# Tuning an antibody against a Ruminiclostridium carrier domain

The target, a carrier domain-containing protein from Ruminiclostridium: MNEEIFQRLQKIFFTRFNIDFKSKSTMDYEKHLLGEDWGLKPRDLLVLFIDIESQFGISISEKEIERGNFSSINNLVRIISTETACKIGCGMR

The starting antibody Fv: VH: EVQLLESGGGLVQPGGSLRLSCAASGFNFGSSLMSWVRQAPGKGLELVSDILELGRRVATYYSDSVKDRFTISRDDSKNTLYLQMNSLRAEDTAVYYCTVQQQSYLDYWGQGTLVTVSS VL: DIQLTQSPSSLSASVGDRVTITCRASQSLNDNIGISLHWYQQKPGKAPKLLIYRVSNLASGVPSRFSGSGSGTDFTLTISSLQPEDFATYYCQHDGTGDLTFGGGTKVEIK

The site is largely helical. The target's Pro42, Leu45, Leu46 and Ile50 present a hydrophobic surface to the heavy chain, while the light chain meets Lys11, Ile12, Thr15 and Arg16. Both chains contact the target's Arg43.

Numbering runs sequentially along each chain and follows no antibody scheme. All structures and binding effects here are computed, not measured. Each round mutates the reference, the best design so far, and is compared with it.

## Round 1: heavy-chain G30L

Heavy-chain G30L is predicted to improve binding greatly, and it becomes the reference. Neither glycine nor leucine makes a steady target contact in this comparison, so contacts do not explain the gain. Replacing a flexible glycine might help settle CDR-H1.

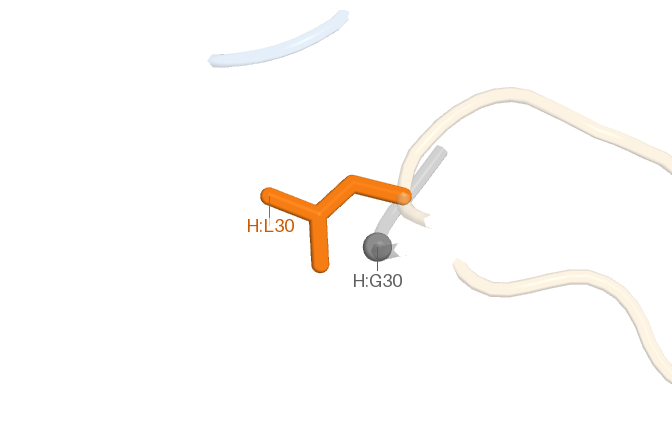
Heavy-chain G30L, old side chain gray and new orange, with no target residue (blue in other close-ups) near enough to draw. In every panel, a dashed line is a polar contact in that particular model; the text follows the consensus of the predictions, so the two can differ.

## Round 2: heavy-chain S35V and L54I

Together, heavy-chain S35V and L54I are strongly disfavored by the calculation. The variant has no reliable binding geometry, so only the old contacts can guide us. Heavy-chain Ser35 in CDR-H1 hydrogen-bonds to the target's Arg43, which valine's side chain cannot do. Heavy-chain Leu54 in CDR-H2 rests against the target's Phe70, where isoleucine's earlier branch may fit differently. Either could be responsible.

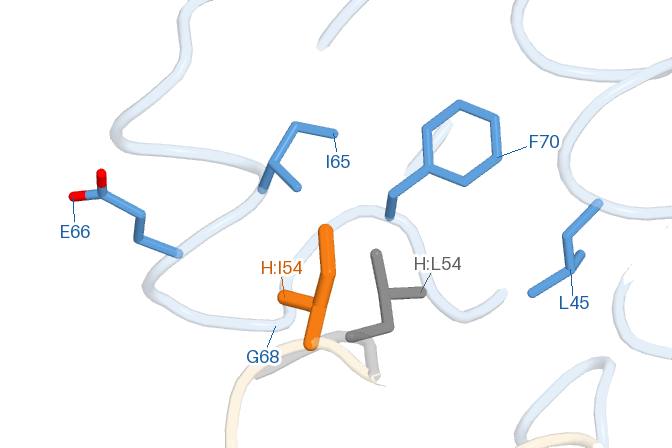
Heavy-chain L54I, laid onto the earlier pose, with target Leu45, Ile65, Glu66, Gly68 and Phe70.

## Round 3: heavy-chain N28Y and Q102R

Heavy-chain N28Y with Q102R is predicted to improve binding, and both carry forward. In CDR-H1, the asparagine only grazes the target's Glu62, whereas the longer tyrosine hydrogen-bonds to Glu66. In CDR-H3, arginine brushes the target's Leu46 and Ile50 just as glutamine does. Heavy-chain Arg57 also gains a hydrogen bond to the target's His32. The new bonds may help, but the credit belongs to the pair.

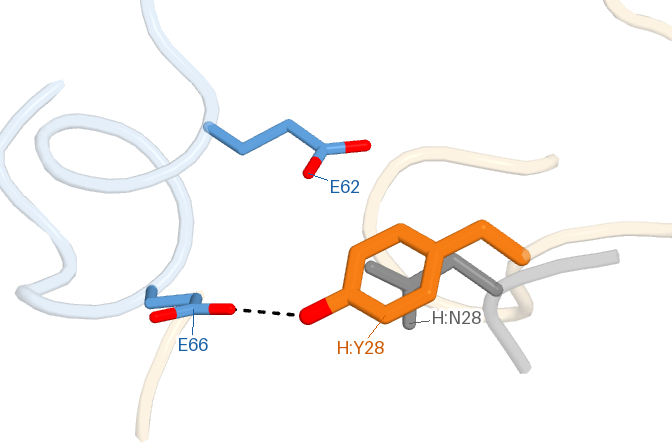
Heavy-chain N28Y with target Glu62 and Glu66.

## Round 4: heavy-chain L30V, light-chain D95Y and G96Y

The calculation favors heavy-chain L30V combined with light-chain D95Y and G96Y, making this the new reference. In CDR-L3, Tyr95 gives up aspartate's salt bridge to the target's Arg43 but still lies against that residue, reaches Val47 and hydrogen-bonds to Asp44. A ring tipped with a hydroxyl plausibly suits this mixed hydrophobic and polar surface.

Light-chain Tyr96 only skims the target's Arg16 and Asn18. Heavy-chain Val30 lacks the contact with the target's Ile65 that leucine shows in this comparison. Elsewhere, heavy-chain Asp50 picks up the target's Pro42, and light-chain Thr97 its Phe17. No single mutation can claim the gain.

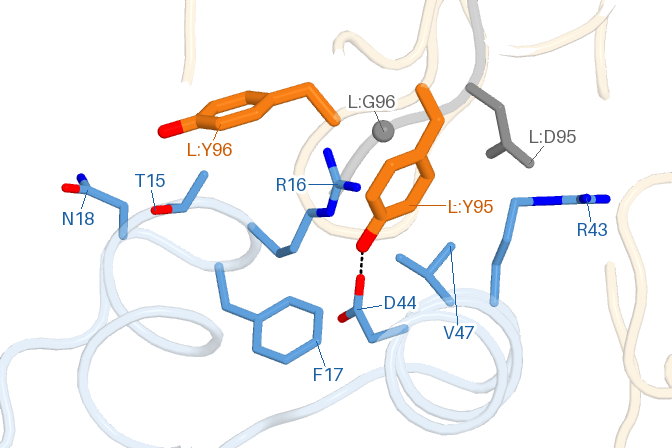
Light-chain D95Y and G96Y with target Thr15, Arg16, Phe17, Asn18, Arg43, Asp44 and Val47.

## Round 5: light-chain N32D

Light-chain N32D leaves predicted binding essentially unchanged, so the reference stays. Both side chains sit against the target's Lys11 from CDR-L1. The added negative charge looks complementary, but no salt bridge forms.

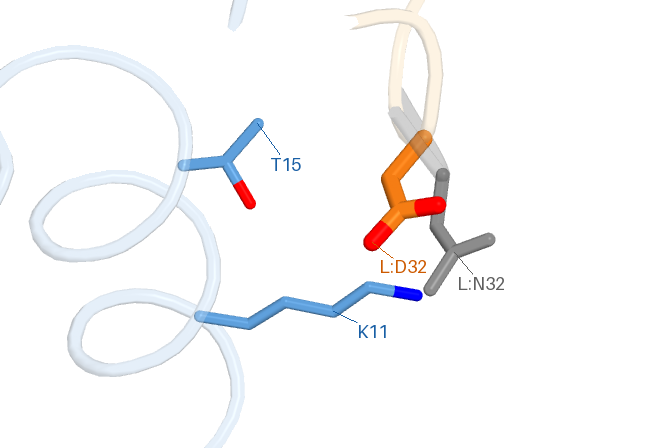
Light-chain N32D with target Lys11 and Thr15.

## Round 6: heavy-chain R56P, light-chain S36D

Heavy-chain R56P plus light-chain S36D comes out about level in the calculation and is not kept. The proline in CDR-H2 touches the target's Gly68, where arginine has no steady partner. The aspartate in CDR-L1 turns serine's hydrogen bond with the target's Arg16 into a salt bridge. Heavy-chain Gly55 also gains a backbone hydrogen bond to the target's Ile65.

Losses may offset these gains: heavy-chain Leu52 and Leu54 let go of the target's Leu45 and Phe70, respectively, and light-chain Ile33 leaves its Gln55.

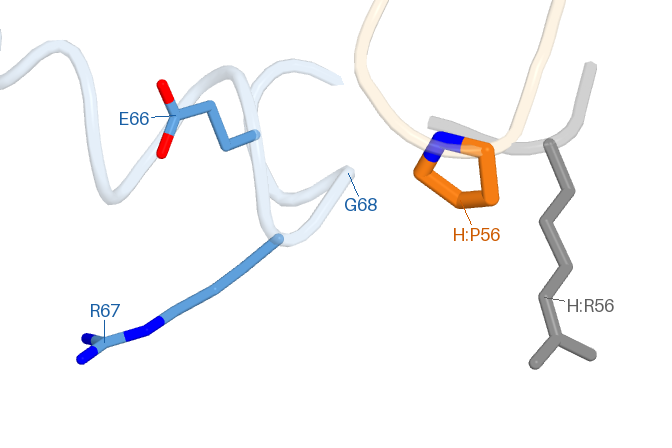
Heavy-chain R56P with target Glu66, Arg67 and Gly68.

## Round 7: heavy-chain L33E, L52I and R102D

Heavy-chain L33E, L52I and R102D are predicted to impair binding severely, and the complex cannot be modelled with confidence. In the reference, heavy-chain Leu33 covers the target's Pro42, Arg43 and Leu46, and heavy-chain Leu52 covers Pro42 and Leu45. Heavy-chain Arg102 by now forms a salt bridge with the target's Glu62. Burying a glutamate, reshaping a leucine and pointing an acid toward another acid could each be costly.

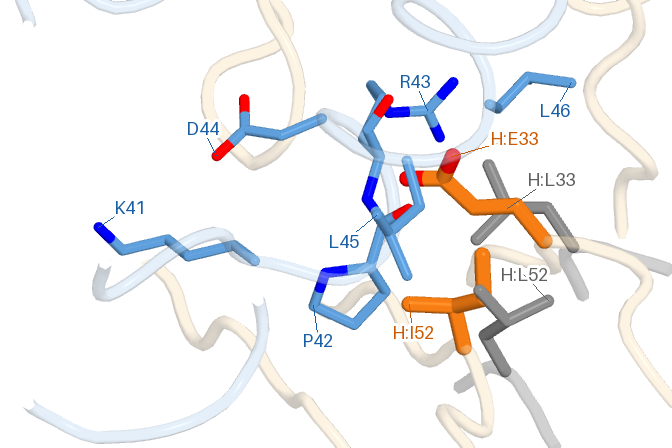
Heavy-chain L33E and L52I, laid onto the earlier pose, with target Lys41 through Leu46.

## Round 8: light-chain I33F

Light-chain I33F is disfavored by the calculation. This CDR-L1 isoleucine nestles among the target's Ile12, Thr15, Arg16, Asp51 and Gln55. Phenylalanine reaches Lys11 but loses Arg16 and Asp51, suggesting that a flat, bulky ring fits the spot less well.

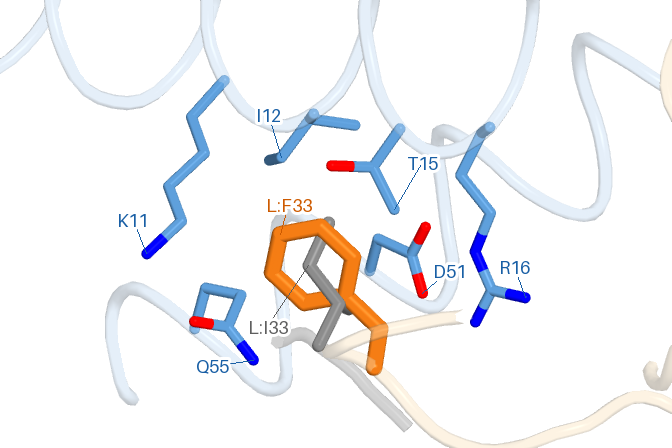
Light-chain I33F with target Lys11, Ile12, Thr15, Arg16, Asp51 and Gln55.

## Round 9: heavy-chain S31L, light-chain T97R

With heavy-chain S31L and light-chain T97R, predicted binding holds steady, and neither is adopted. The leucine in CDR-H1 keeps serine's contact with the target's Ile65 and adds Phe49. The arginine in CDR-L3 keeps threonine's contact with the target's Phe17, hydrogen-bonds to its backbone and reaches Ile19. Heavy-chain Asp50, however, loses the target's Pro42. The extra reach brings no net benefit.

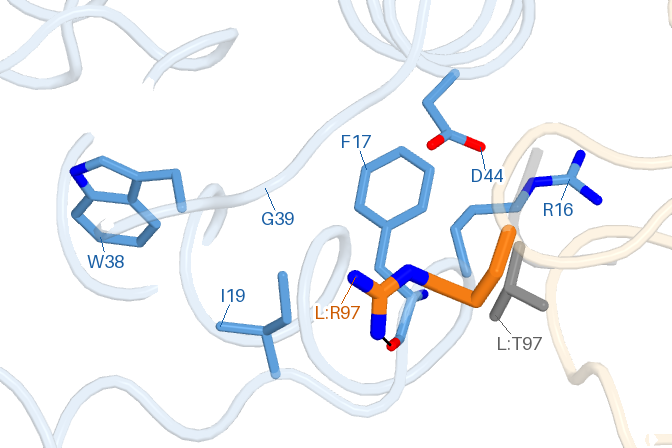
Light-chain T97R with target Arg16, Phe17, Ile19, Trp38, Gly39 and Asp44.

## Round 10: light-chain I33F and T97R

Pairing light-chain I33F with T97R is predicted to impair binding sharply. The phenylalanine keeps the target's Arg16 this time but again misses Asp51. The arginine leaves the target's Phe17 for Asn18 and a hydrogen bond to the Thr15 backbone. Light-chain Asp31 loses the target's Thr15, while heavy-chain Leu54 gains its Leu45. The drop exceeds that of I33F alone, perhaps because two enlarged side chains crowd the same target helix.

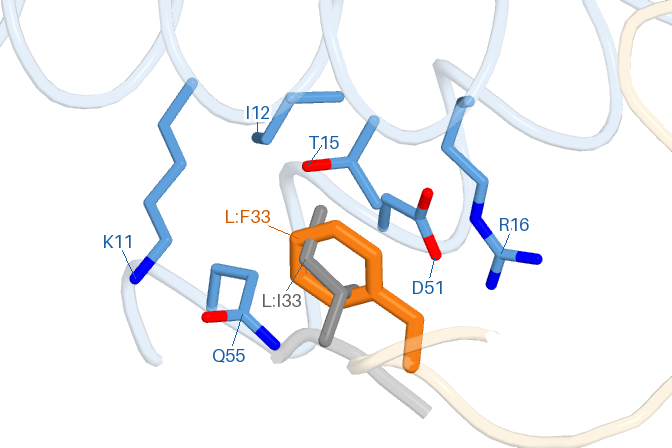
Light-chain I33F with target Lys11, Ile12, Thr15, Arg16, Asp51 and Gln55.

## Round 11: heavy-chain S31N and S35T, light-chain N32G

The combination of heavy-chain S31N and S35T with light-chain N32G is disfavored by the calculation. Heavy-chain Asn31 still meets the target's Ile65, and heavy-chain Thr35 still hydrogen-bonds to its Arg43. Light-chain Gly32 all but loses the target's Lys11, though light-chain Thr97 gains a backbone hydrogen bond to its Arg16. A looser CDR-L1 or crowding by threonine's methyl group might explain the decline.

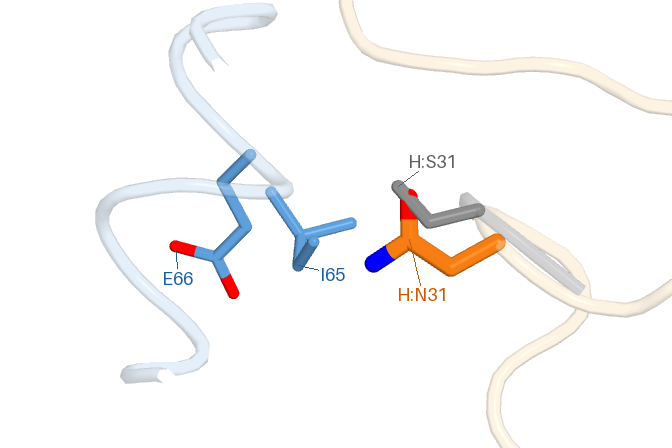
Heavy-chain S31N with target Ile65 and Glu66.

## Round 12: heavy-chain S35N, light-chain D31L and Y95E

Heavy-chain S35N with light-chain D31L and Y95E is predicted to impair binding substantially. The asparagine preserves the hydrogen bond to the target's Arg43. The leucine in CDR-L1, however, forfeits the salt bridge to Arg16 and scarcely reaches Thr15. The glutamate stays against Arg43 without a salt bridge and drops Val47 and Asp44.

Light-chain Ile33 also loses the target's Ile12, and light-chain Gly34 its backbone hydrogen bond to Arg16. A salt bridge gained between light-chain Asp99 and the target's Lys41 apparently cannot compensate.

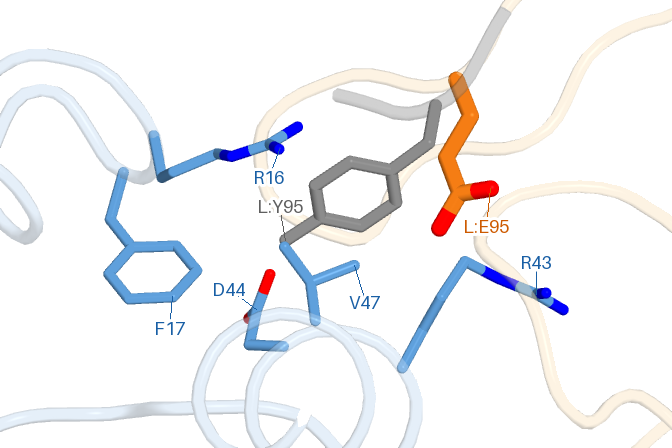
Light-chain Y95E with target Arg16, Phe17, Arg43, Asp44 and Val47.

## Round 13: heavy-chain L33I

The calculation strongly disfavors heavy-chain L33I. Isoleucine touches the same target residues as leucine (Pro42, Arg43 and Leu46), so the list of partners does not explain the drop. Elsewhere, heavy-chain Asp50 loses the target's Pro42 and light-chain Ile33 its Gln55, while light-chain Asp99 pairs with its Lys41. Branching closer to the backbone may disturb a tight central fit.

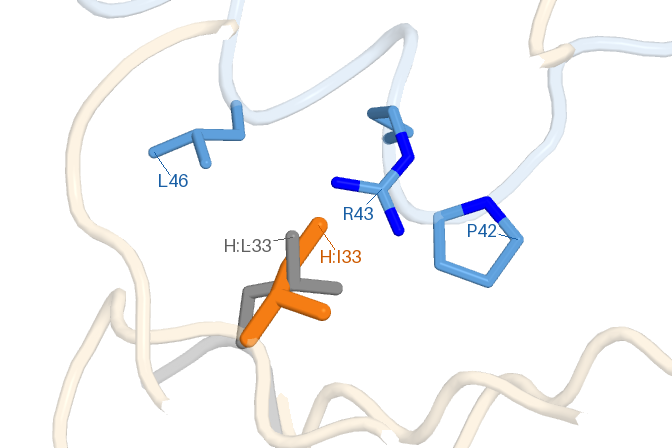
Heavy-chain L33I with target Pro42, Arg43 and Leu46.

## Round 14: heavy-chain S31L

On its own, heavy-chain S31L makes little difference to predicted binding and is set aside. Leucine trades serine's contact with the target's Ile65 for one with Phe49, apparently an even exchange.

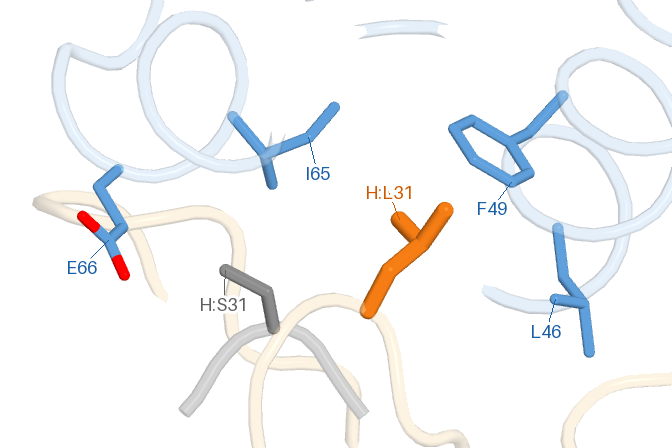
Heavy-chain S31L with target Leu46, Phe49, Ile65 and Glu66.

## Round 15: heavy-chain L54Y and Q101Y, light-chain I33P

Heavy-chain L54Y and Q101Y with light-chain I33P are predicted to impair binding by a wide margin. Heavy-chain Tyr54 keeps the target's Ile65, Gly68 and Phe70, adds Leu45, and makes backbone-involving hydrogen bonds with His32, Ile65 and Phe70. Heavy-chain Tyr101 in CDR-H3 retains glutamine's contacts with the target's Arg43 and Leu46 and adds packing against Arg43.

Light-chain Pro33, by contrast, keeps only the target's Arg16. Light-chain Asp31 loses the target's Thr15 and Arg16, and light-chain Thr97 its Phe17. These losses make the proline a suspect, though it is not tested alone.

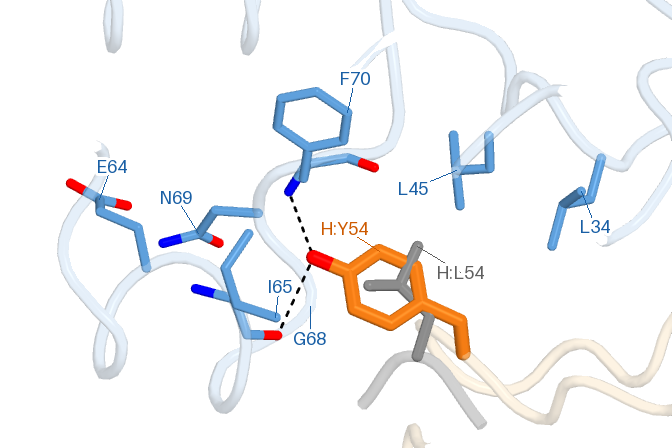
Heavy-chain L54Y with target Leu34, Leu45, Glu64, Ile65, Gly68, Asn69 and Phe70.

## The final design

The best design comes from round 4. It carries heavy-chain N28Y, G30V and Q102R with light-chain D95Y and G96Y. Its interface is modelled confidently, and it is predicted to bind far better than the start.

Its sequence: VH: EVQLLESGGGLVQPGGSLRLSCAASGFYFVSSLMSWVRQAPGKGLELVSDILELGRRVATYYSDSVKDRFTISRDDSKNTLYLQMNSLRAEDTAVYYCTVQRQSYLDYWGQGTLVTVSS VL: DIQLTQSPSSLSASVGDRVTITCRASQSLNDNIGISLHWYQQKPGKAPKLLIYRVSNLASGVPSRFSGSGSGTDFTLTISSLQPEDFATYYCQHYYTGDLTFGGGTKVEIK

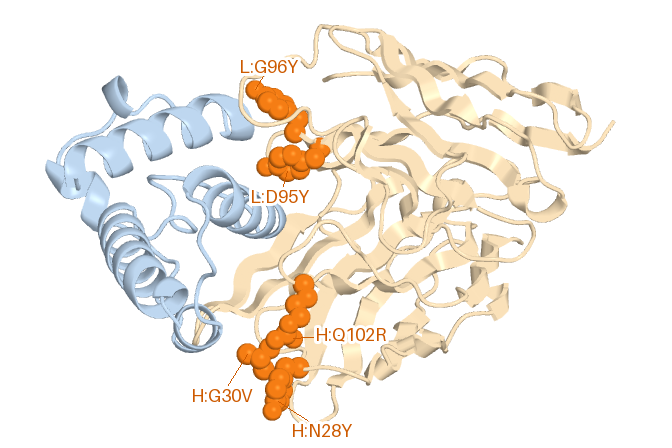
The final complex, target pale blue and binder pale orange, with side chains that differ from the start as orange spheres.

## What this target wants

The predictions favor surrounding the target's Arg43 with an acid at heavy-chain 50 and hydrogen-bonding partners at heavy-chain Ser35 and Gln101. The best design also has tyrosine at light-chain 95, spanning the target's Arg43, Asp44 and Val47. The hydrophobic surface from the target's Pro42 to Phe70 is covered by heavy-chain Leu33, Leu52 and Leu54, with the clearest evidence for leucine at 33.

Around the target's Arg16, the calculation favors keeping light-chain Asp31 and the compact, aliphatic Ile33. Heavy-chain Arg102 complements the target's Glu62, while heavy-chain Tyr28, Val30 and light-chain Tyr96 belong to favored combinations without firm contacts in the final model.

The predictions argue against isoleucine at heavy-chain 33 and phenylalanine at light-chain 33. Every variant that replaces heavy-chain Ser35 is also disfavored, though each carries other mutations. Leucine at heavy-chain 31 and aspartate at light-chain 32 are tolerated but offer no predicted gain.